A glutamate stands in the short, glycine-flanked loop at the centre of this site, its negative charge set between two helices bearing aliphatic side chains and arginines. The target was the RNA-binding protein KhpA from unclassified Candidatus Dependentiae, possibly a single domain of it, and the binder was an antibody Fv. All structures and binding effects described here were inferred by computation, and none was observed experimentally.

Target sequence: MVEKLLEYLVKQLVTQPESVMVSSVEADGKCTIQVRVAQQDIARVIGSEGRILRSLRTMGGVSGALKNKEIVVEILK

Starting design: VH: QVQLQQSGPGLVKPSQTLSLTCTVAGGSISFSGYIWSWIRQPAGKGLEWIGRIDYSGSTDYNPSLKSRVTISVDTSKNQFSLRLSSVTAEDTAVYYCARGVALSAILYGLFRVWGKGTTVTVSS VL: AIRMTQSPSSLSASVGDRVTITCQASQDVDIWLNWYQQKPGKAPKLLIYVASGLQTGVPSRFSGSGFGTDFTFTISSLQPEDIATYYCQQTDSILPTFGQGTKLEIK

Folding the sequences together gives this model.
Amino acid sequence: MVEKLLEYLVKQLVTQPESVMVSSVEADGKCTIQVRVAQQDIARVIGSEGRILRSLRTMGGVSGALKNKEIVVEILK
Amino acid sequence: QVQLQQSGPGLVKPSQTLSLTCTVAGGSISFSGYIWSWIRQPAGKGLEWIGRIDYSGSTDYNPSLKSRVTISVDTSKNQFSLRLSSVTAEDTAVYYCARGVALSAILYGLFRVWGKGTTVTVSS
Amino acid sequence: AIRMTQSPSSLSASVGDRVTITCQASQDVDIWLNWYQQKPGKAPKLLIYVASGLQTGVPSRFSGSGFGTDFTFTISSLQPEDIATYYCQQTDSILPTFGQGTKLEIK
Repeated sequence: MVEKLLEYLVKQLVTQPESVMVSSVEADGKCTIQVRVAQQDIARVIGSEGRILRSLRTMGGVSGALKNKEIVVEILK
Repeated sequence: QVQLQQSGPGLVKPSQTLSLTCTVAGGSISFSGYIWSWIRQPAGKGLEWIGRIDYSGSTDYNPSLKSRVTISVDTSKNQFSLRLSSVTAEDTAVYYCARGVALSAILYGLFRVWGKGTTVTVSS
Repeated sequence: AIRMTQSPSSLSASVGDRVTITCQASQDVDIWLNWYQQKPGKAPKLLIYVASGLQTGVPSRFSGSGFGTDFTFTISSLQPEDIATYYCQQTDSILPTFGQGTKLEIK
């Protein structure tokens, strides 16, 4: 669920939305949501002083708290 | 808007300890989203990162200075400080404090907010 | 430590010129490269983050590109207020390091 929300939001931020991929990996009792974008779009997803990436991670954290699990969001190139 | 206000003496004698303080105004040093660094610049030269500290007191130091550097944080005063021991003339520089982003290690050194700098001269 | 080498060390250009500064890292730093502007007597100012991100409030004539070891900073049309020294900085390692600087002057 949160993966689809993050995918939608990231697609609005980037220049190559067709290159956006969101997947999840479970390991060590946590879920890592991996966001892949075109290399030229990584700065856009991070945002000024990391503000965009912080917001994406907050959304993951809230979703994790509601589901009683640890969710971490990371950017892959 | 956040400002970093620097204080400390501008003249230090050889072998003494250089001590500088950076006060955060318009924001909180207790916020876990930021990490705080000291950087120095000798006259007419480039920038050298000295070290950093987060709100919990966790530090990382430049290996070239590590034996002489202590960075500390005082959250009640909204301050972090630099101590550099056993100074020589080679420690003469402008010293800056700066704010980094604690979100990820690759952003720790992303410095949007800087103090105005303190010129420190090490001289007999 | 990752050594950052800028080219040229200094340059002189006319208002309106396109200015290009390069930065080479001694090892692969991916895209974790920032650019700062420093005017005499002032602290550095962040212009470009993560190779190509334009910091809020920075004019669009400034841009950056590159990855790995080779990075480029460009001023598309030089303005008089762009007189400064420019520094690249890698943050791939926990020990951030800066280039030696490029001093930019107006002819």

Numbering runs sequentially along each chain. Binder residues are marked VH or VL, and unmarked residues belong to the target. Each mutant was built on the best design so far, the incumbent, and compared with it.

The first mutant, VL valine 50 to isoleucine with VL glutamine 55 to serine, was predicted to be severely damaging. VL Val50 had rested against Ala43 and Ile46, while VL Gln55 had hydrogen-bonded to Ser48. No reliable pose emerged, so crowding by the extra carbon and the shorter reach of serine remained only possible explanations.

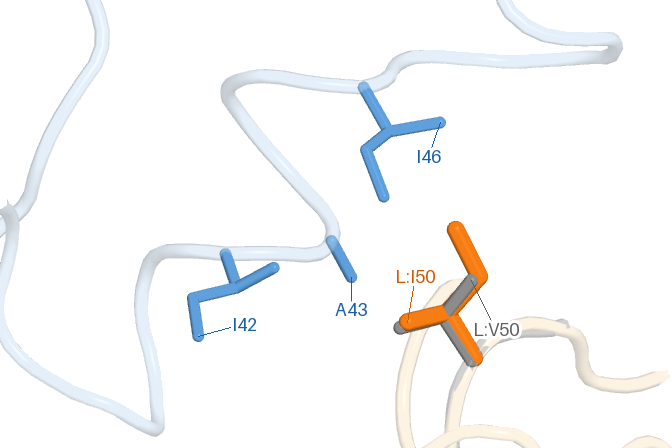
VL valine 50 to isoleucine is overlaid on the earlier pose near Ile42, Ala43 and Ile46, with the old side chain gray, the new one orange and target residues blue. In every panel, a dashed line is a polar contact in that particular model; the text follows the consensus of the predictions, so the two can differ.

Predicted affinity rose with VL aspartate 30 to tyrosine and VL threonine 56 to leucine, and this mutant became the incumbent. VL Tyr30 gave up a salt bridge with Lys77 but lay against Gln39, Ile42 and Lys77. VL Leu56, lacking threonine's hydroxyl, hydrogen-bonded to Ser48 through its backbone, and VL Trp32 gained contact with Ile42. Broader packing may have helped, though neither mutation was tested alone.

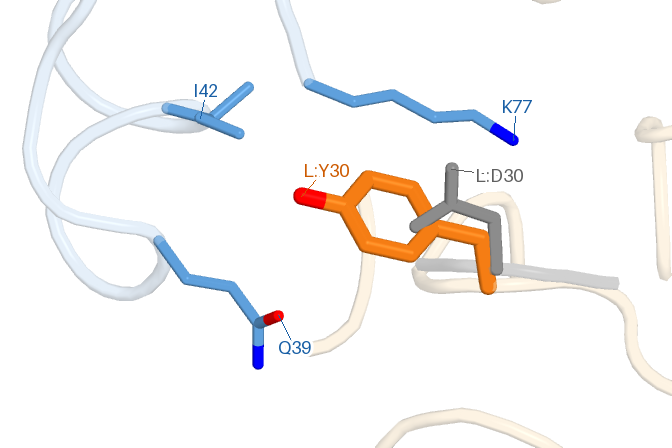
VL aspartate 30 to tyrosine is shown with Gln39, Ile42 and Lys77.

Combining VH serine 104 to isoleucine with VL tyrosine 49 to glycine lowered predicted affinity sharply. VH Ser104 had only grazed Arg57, whereas the framework residue VL Tyr49 had covered Ala43, Gly47 and Ser48 and hydrogen-bonded to the Ser48 backbone. Losing that ring seemed the likelier cause, but the complex could not be modelled with confidence.

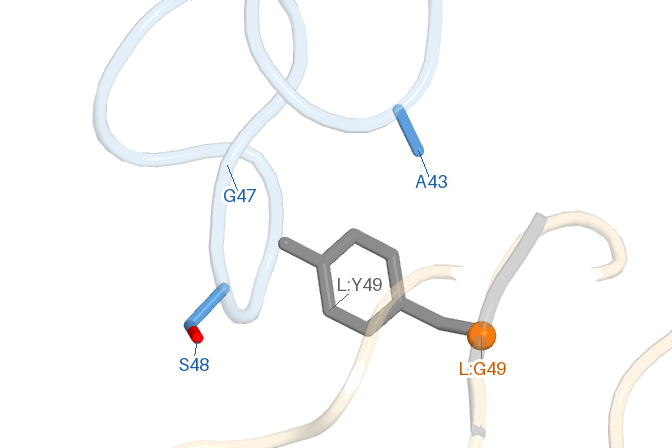
VL tyrosine 49 to glycine is overlaid on the earlier pose beside Ala43, Gly47 and Ser48.

VH leucine 107 to isoleucine, paired with VL valine 50 to glutamate, was predicted to be highly damaging. Both original side chains had touched Ile46, and the mutant had no dependable pose. A carboxylate would plausibly suit this nonpolar patch poorly, although the altered branching in VH could also have mattered.

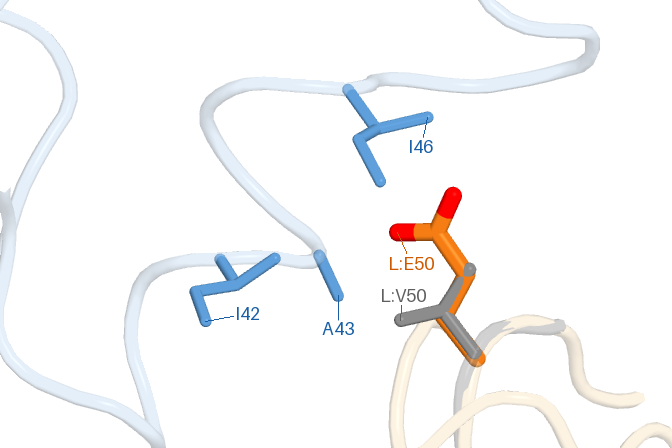
VL valine 50 to glutamate is overlaid on the earlier pose near Ile42, Ala43 and Ile46.

VH leucine 103 to isoleucine and VL isoleucine 31 to leucine were together predicted to be advantageous, and both were carried forward. VH Ile103 still lay on Gly50, Leu53 and Arg54 and kept its backbone hydrogen bond to Arg57, though it no longer packed against that arginine. VL Leu31 retained Gln39 and Ile42, and VL Leu56 settled against Ser48. Such similar contacts offered no clear explanation beyond a possibly better fit.

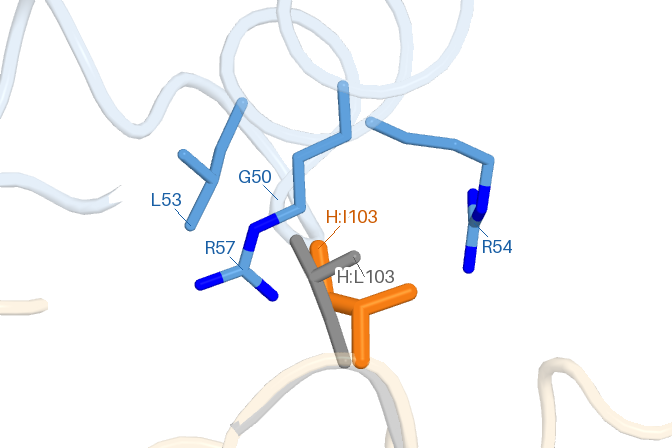
VH leucine 103 to isoleucine is shown with Gly50, Leu53, Arg54 and Arg57.

Predicted affinity held roughly level with VH phenylalanine 31 to valine and VL leucine 56 to threonine, so the incumbent stayed. Neither residue at VH position 31 made lasting contact with the target. VL Thr56 replaced packing on Ser48 with a hydrogen bond, apparently an even exchange.

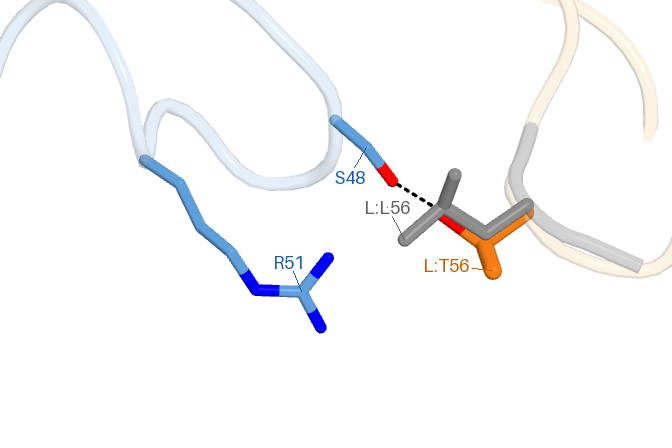
VL leucine 56 to threonine is shown beside Ser48 and Arg51.

The triple mutant VL leucine 31 to glutamine, VL tyrosine 49 to serine and VL serine 52 to arginine brought a steep fall in predicted affinity. It put a polar amide where leucine had met Gln39 and Ile42, removed the ring over the target loop, and added a long cation at a position that had just brushed Ala43. Any of these could have contributed, and no convincing pose was found.

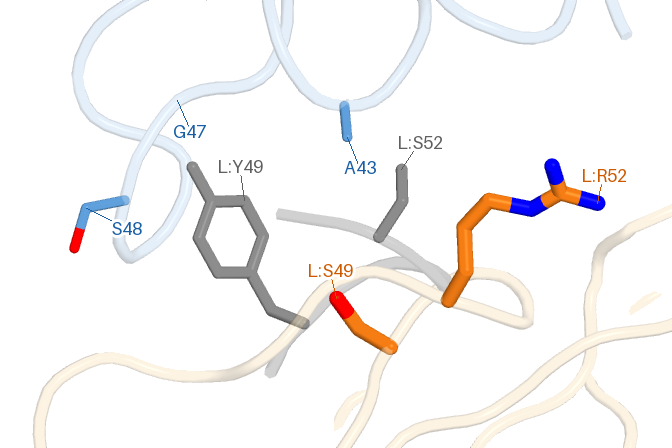
VL tyrosine 49 to serine and VL serine 52 to arginine are shown with Ala43, Gly47 and Ser48.

For VH arginine 112 to valine, VL tyrosine 49 to tryptophan and VL leucine 56 to threonine, the prediction was severe damage. VH Arg112 had packed against Glu49 and formed a salt bridge with it, despite the like charge of Arg51 nearby. Valine could not pair with that carboxylate, and tryptophan was bulkier than tyrosine and lacked its hydroxyl. The pose was uncertain, but these two mutations were more suspect than the previously tolerated threonine.

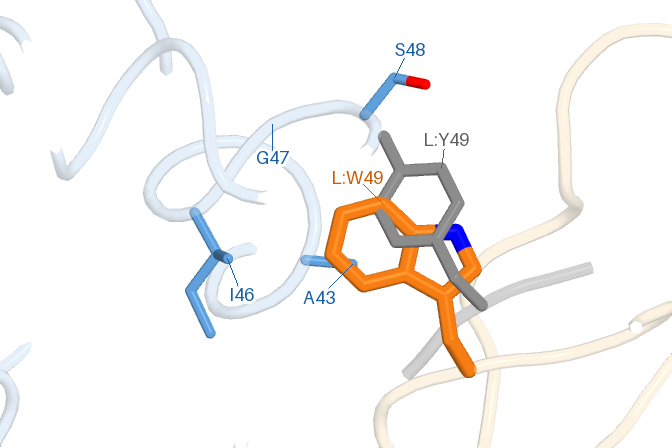
VL tyrosine 49 to tryptophan is shown with Ala43, Ile46, Gly47 and Ser48.

Predicted affinity fell a long way with VH tyrosine 34 to tryptophan and VH isoleucine 103 to proline. VH Tyr34 had made no consistent target contact, while VH Ile103 had engaged the arginine-bearing helix through both side chain and backbone. Proline might have distorted CDR-H3, though no trustworthy pose was available to show it.

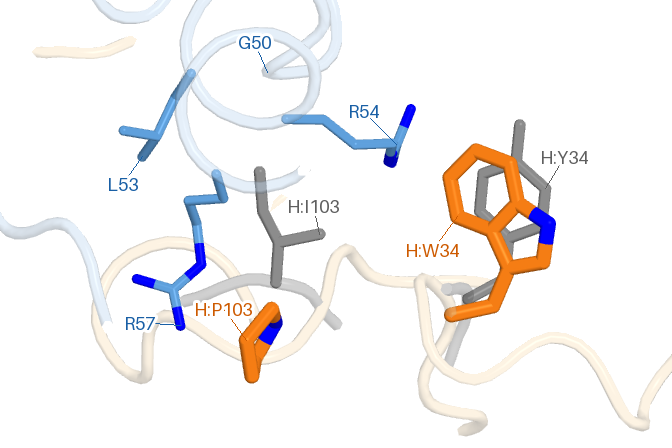
VH isoleucine 103 to proline and VH tyrosine 34 to tryptophan are shown with Gly50, Leu53, Arg54 and Arg57.

VH alanine 102 to serine with VL leucine 56 to threonine was predicted to be tolerated, without displacing the incumbent. VH position 102 had no stable contact before or after, and VL Thr56 again hydrogen-bonded to Ser48 in place of leucine's packing.

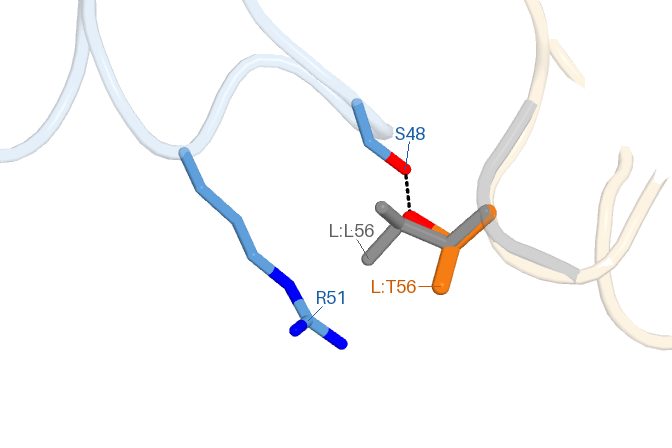
VL leucine 56 to threonine is shown with Ser48 and Arg51.

Changing VH isoleucine 103 to tyrosine, VH leucine 107 to arginine and VL leucine 56 to isoleucine was predicted to be very damaging. VH Tyr103 packed against and hydrogen-bonded to Arg54 but lost Gly50, Leu53 and Arg57. VH Arg107 left Ile46, VL Ile56 left Ser48, and VL Trp32 lost Ile42. VH Ile106 picked up Ile46 and Glu49, which apparently did not make up for so much lost packing.

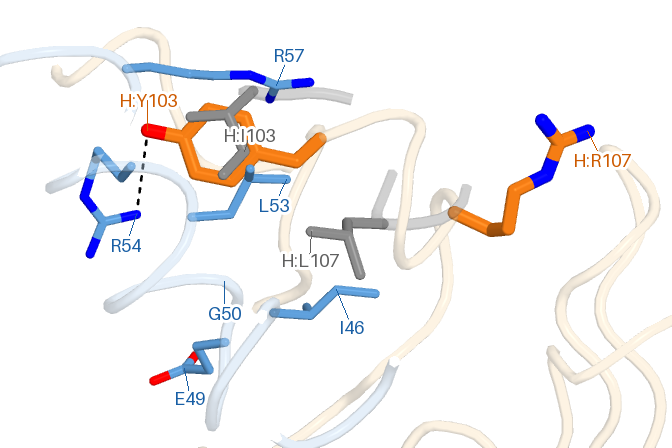
VH isoleucine 103 to tyrosine and VH leucine 107 to arginine are shown with Ile46, Glu49, Gly50, Leu53, Arg54 and Arg57.

With VH serine 104 to tyrosine and VH leucine 107 to threonine, predicted affinity dropped heavily. A large ring replaced a small residue at the edge of Arg57, and a shorter, more polar side chain replaced the leucine on Ile46. Crowding or reduced nonpolar cover could have been responsible, but the binder could not be placed with confidence.

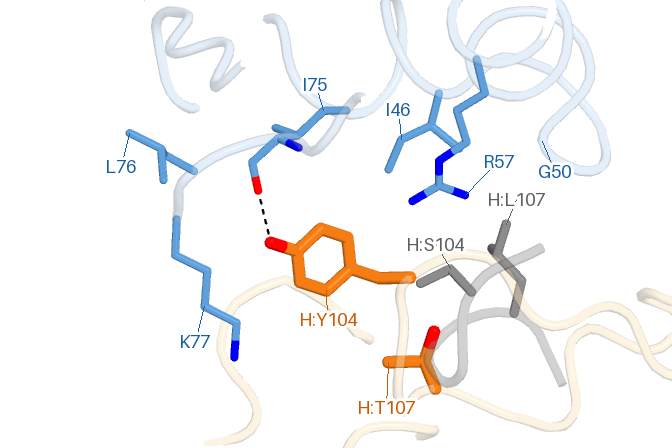
VH serine 104 to tyrosine and VH leucine 107 to threonine are shown with Ile46, Gly50, Arg57, Ile75, Leu76 and Lys77.

VH phenylalanine 31 to valine, VH alanine 102 to serine and VL tyrosine 30 to aspartate raised predicted affinity, giving a new incumbent. VL Tyr30 by then touched only Lys77, and the returning aspartate restored the salt bridge with it. The VH mutations made no steady contacts and had each appeared in a neutral mutant. That pointed toward the charge pair without isolating it, particularly as an earlier gain had accompanied its removal.

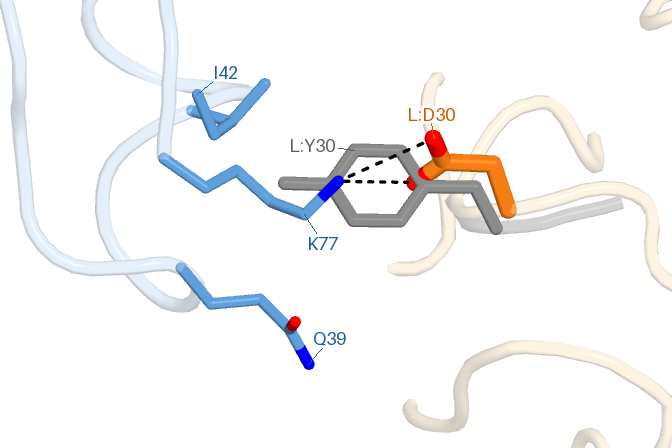
VL tyrosine 30 to aspartate is shown with Gln39, Ile42 and Lys77.

The combination of VH serine 32 to glutamine, VH glycine 33 to aspartate and VL leucine 31 to valine was predicted to be damaging. VH Gln32 lost a marginal contact with Arg54, while VH Asp33 gained packing and a salt bridge there. The shorter VL Val31 kept Gln39 and Ile42 but let go of Lys77, which VL Asp30 now packed against, and VL Val50 lost Ile46. Looser nonpolar packing may have outweighed the new charge pair.

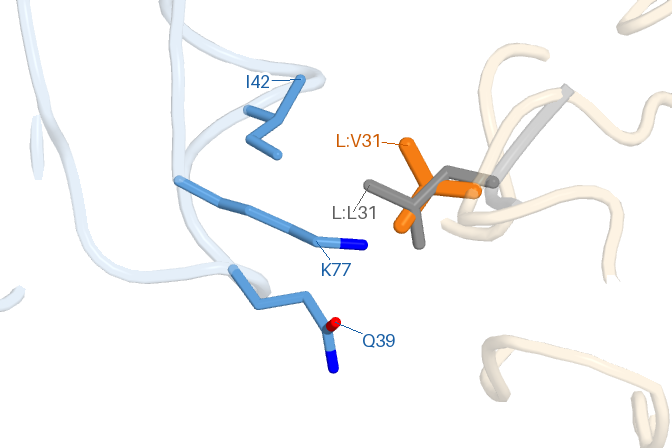
VL leucine 31 to valine is shown with Gln39, Ile42 and Lys77.

A large fall in predicted affinity followed VH valine 101 to threonine with VH leucine 107 to lysine. The binder adopted a different pose, in which VH Thr101 hydrogen-bonded to Glu49, kept valine's packing on it and also touched Leu53. VH Lys107 lay against Val72 instead of Ile46. Putting a charge at that nonpolar contact may have driven the shift.

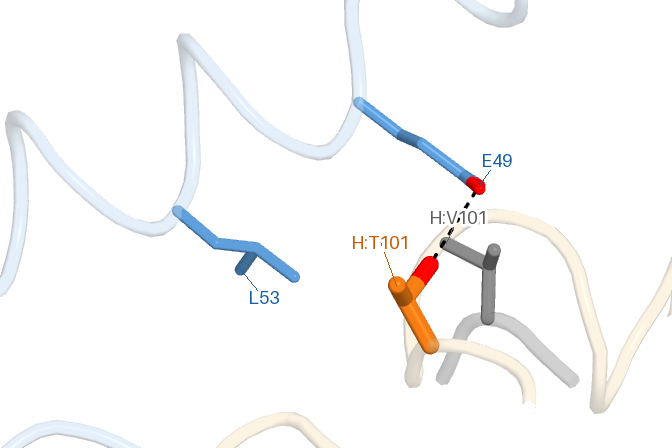
VH valine 101 to threonine is shown with Glu49 and Leu53, the old binder overlaid on the new pose.

The best design overall was therefore the incumbent carrying VH Val31, VH Ser102, VH Ile103, VL Leu31 and VL Leu56, with the original VL Asp30 restored. Its predicted affinity was far above that of the start, and its interface was modelled with confidence.

Final design: VH: QVQLQQSGPGLVKPSQTLSLTCTVAGGSISVSGYIWSWIRQPAGKGLEWIGRIDYSGSTDYNPSLKSRVTISVDTSKNQFSLRLSSVTAEDTAVYYCARGVSISAILYGLFRVWGKGTTVTVSS VL: AIRMTQSPSSLSASVGDRVTITCQASQDVDLWLNWYQQKPGKAPKLLIYVASGLQLGVPSRFSGSGFGTDFTFTISSLQPEDIATYYCQQTDSILPTFGQGTKLEIK

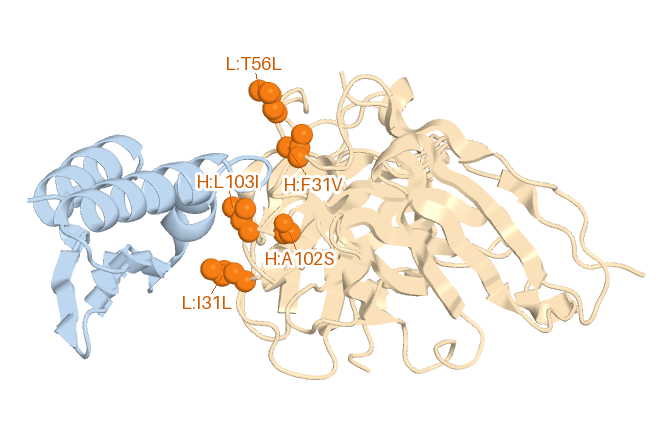
The final complex is shown with the target pale blue, the binder pale orange and side chains that differ from the start as orange spheres.

The predictions favored nonpolar cover for the target's helices. VH Leu107, VL Val50 and VL Trp32 converged on Ile46, VH Ile103 lay along Gly50, Leu53 and Arg54, and VL Leu31 and VL Phe67 reached Gln39 and Lys77. At the loop, they favored VL Tyr49 over Gly47 and Ser48, a hydrogen bond from VL Gln55 to Ser48, and VH Val101 against Glu49. The retained charge pairs joined VH Arg99 and VH Arg112 to Glu49, and VL Asp30 to Lys77. VL position 56 accepted leucine or threonine, and VH positions 31 and 102 also had some latitude.

The predictions argued against charges facing Ile46, proline or tyrosine at VH position 103, and new polar contacts gained at the expense of packing. Every mutant that replaced VL Tyr49, VL Val50 or VH Leu107 was predicted to bind far more weakly, even with a similar side chain, although each carried other mutations too.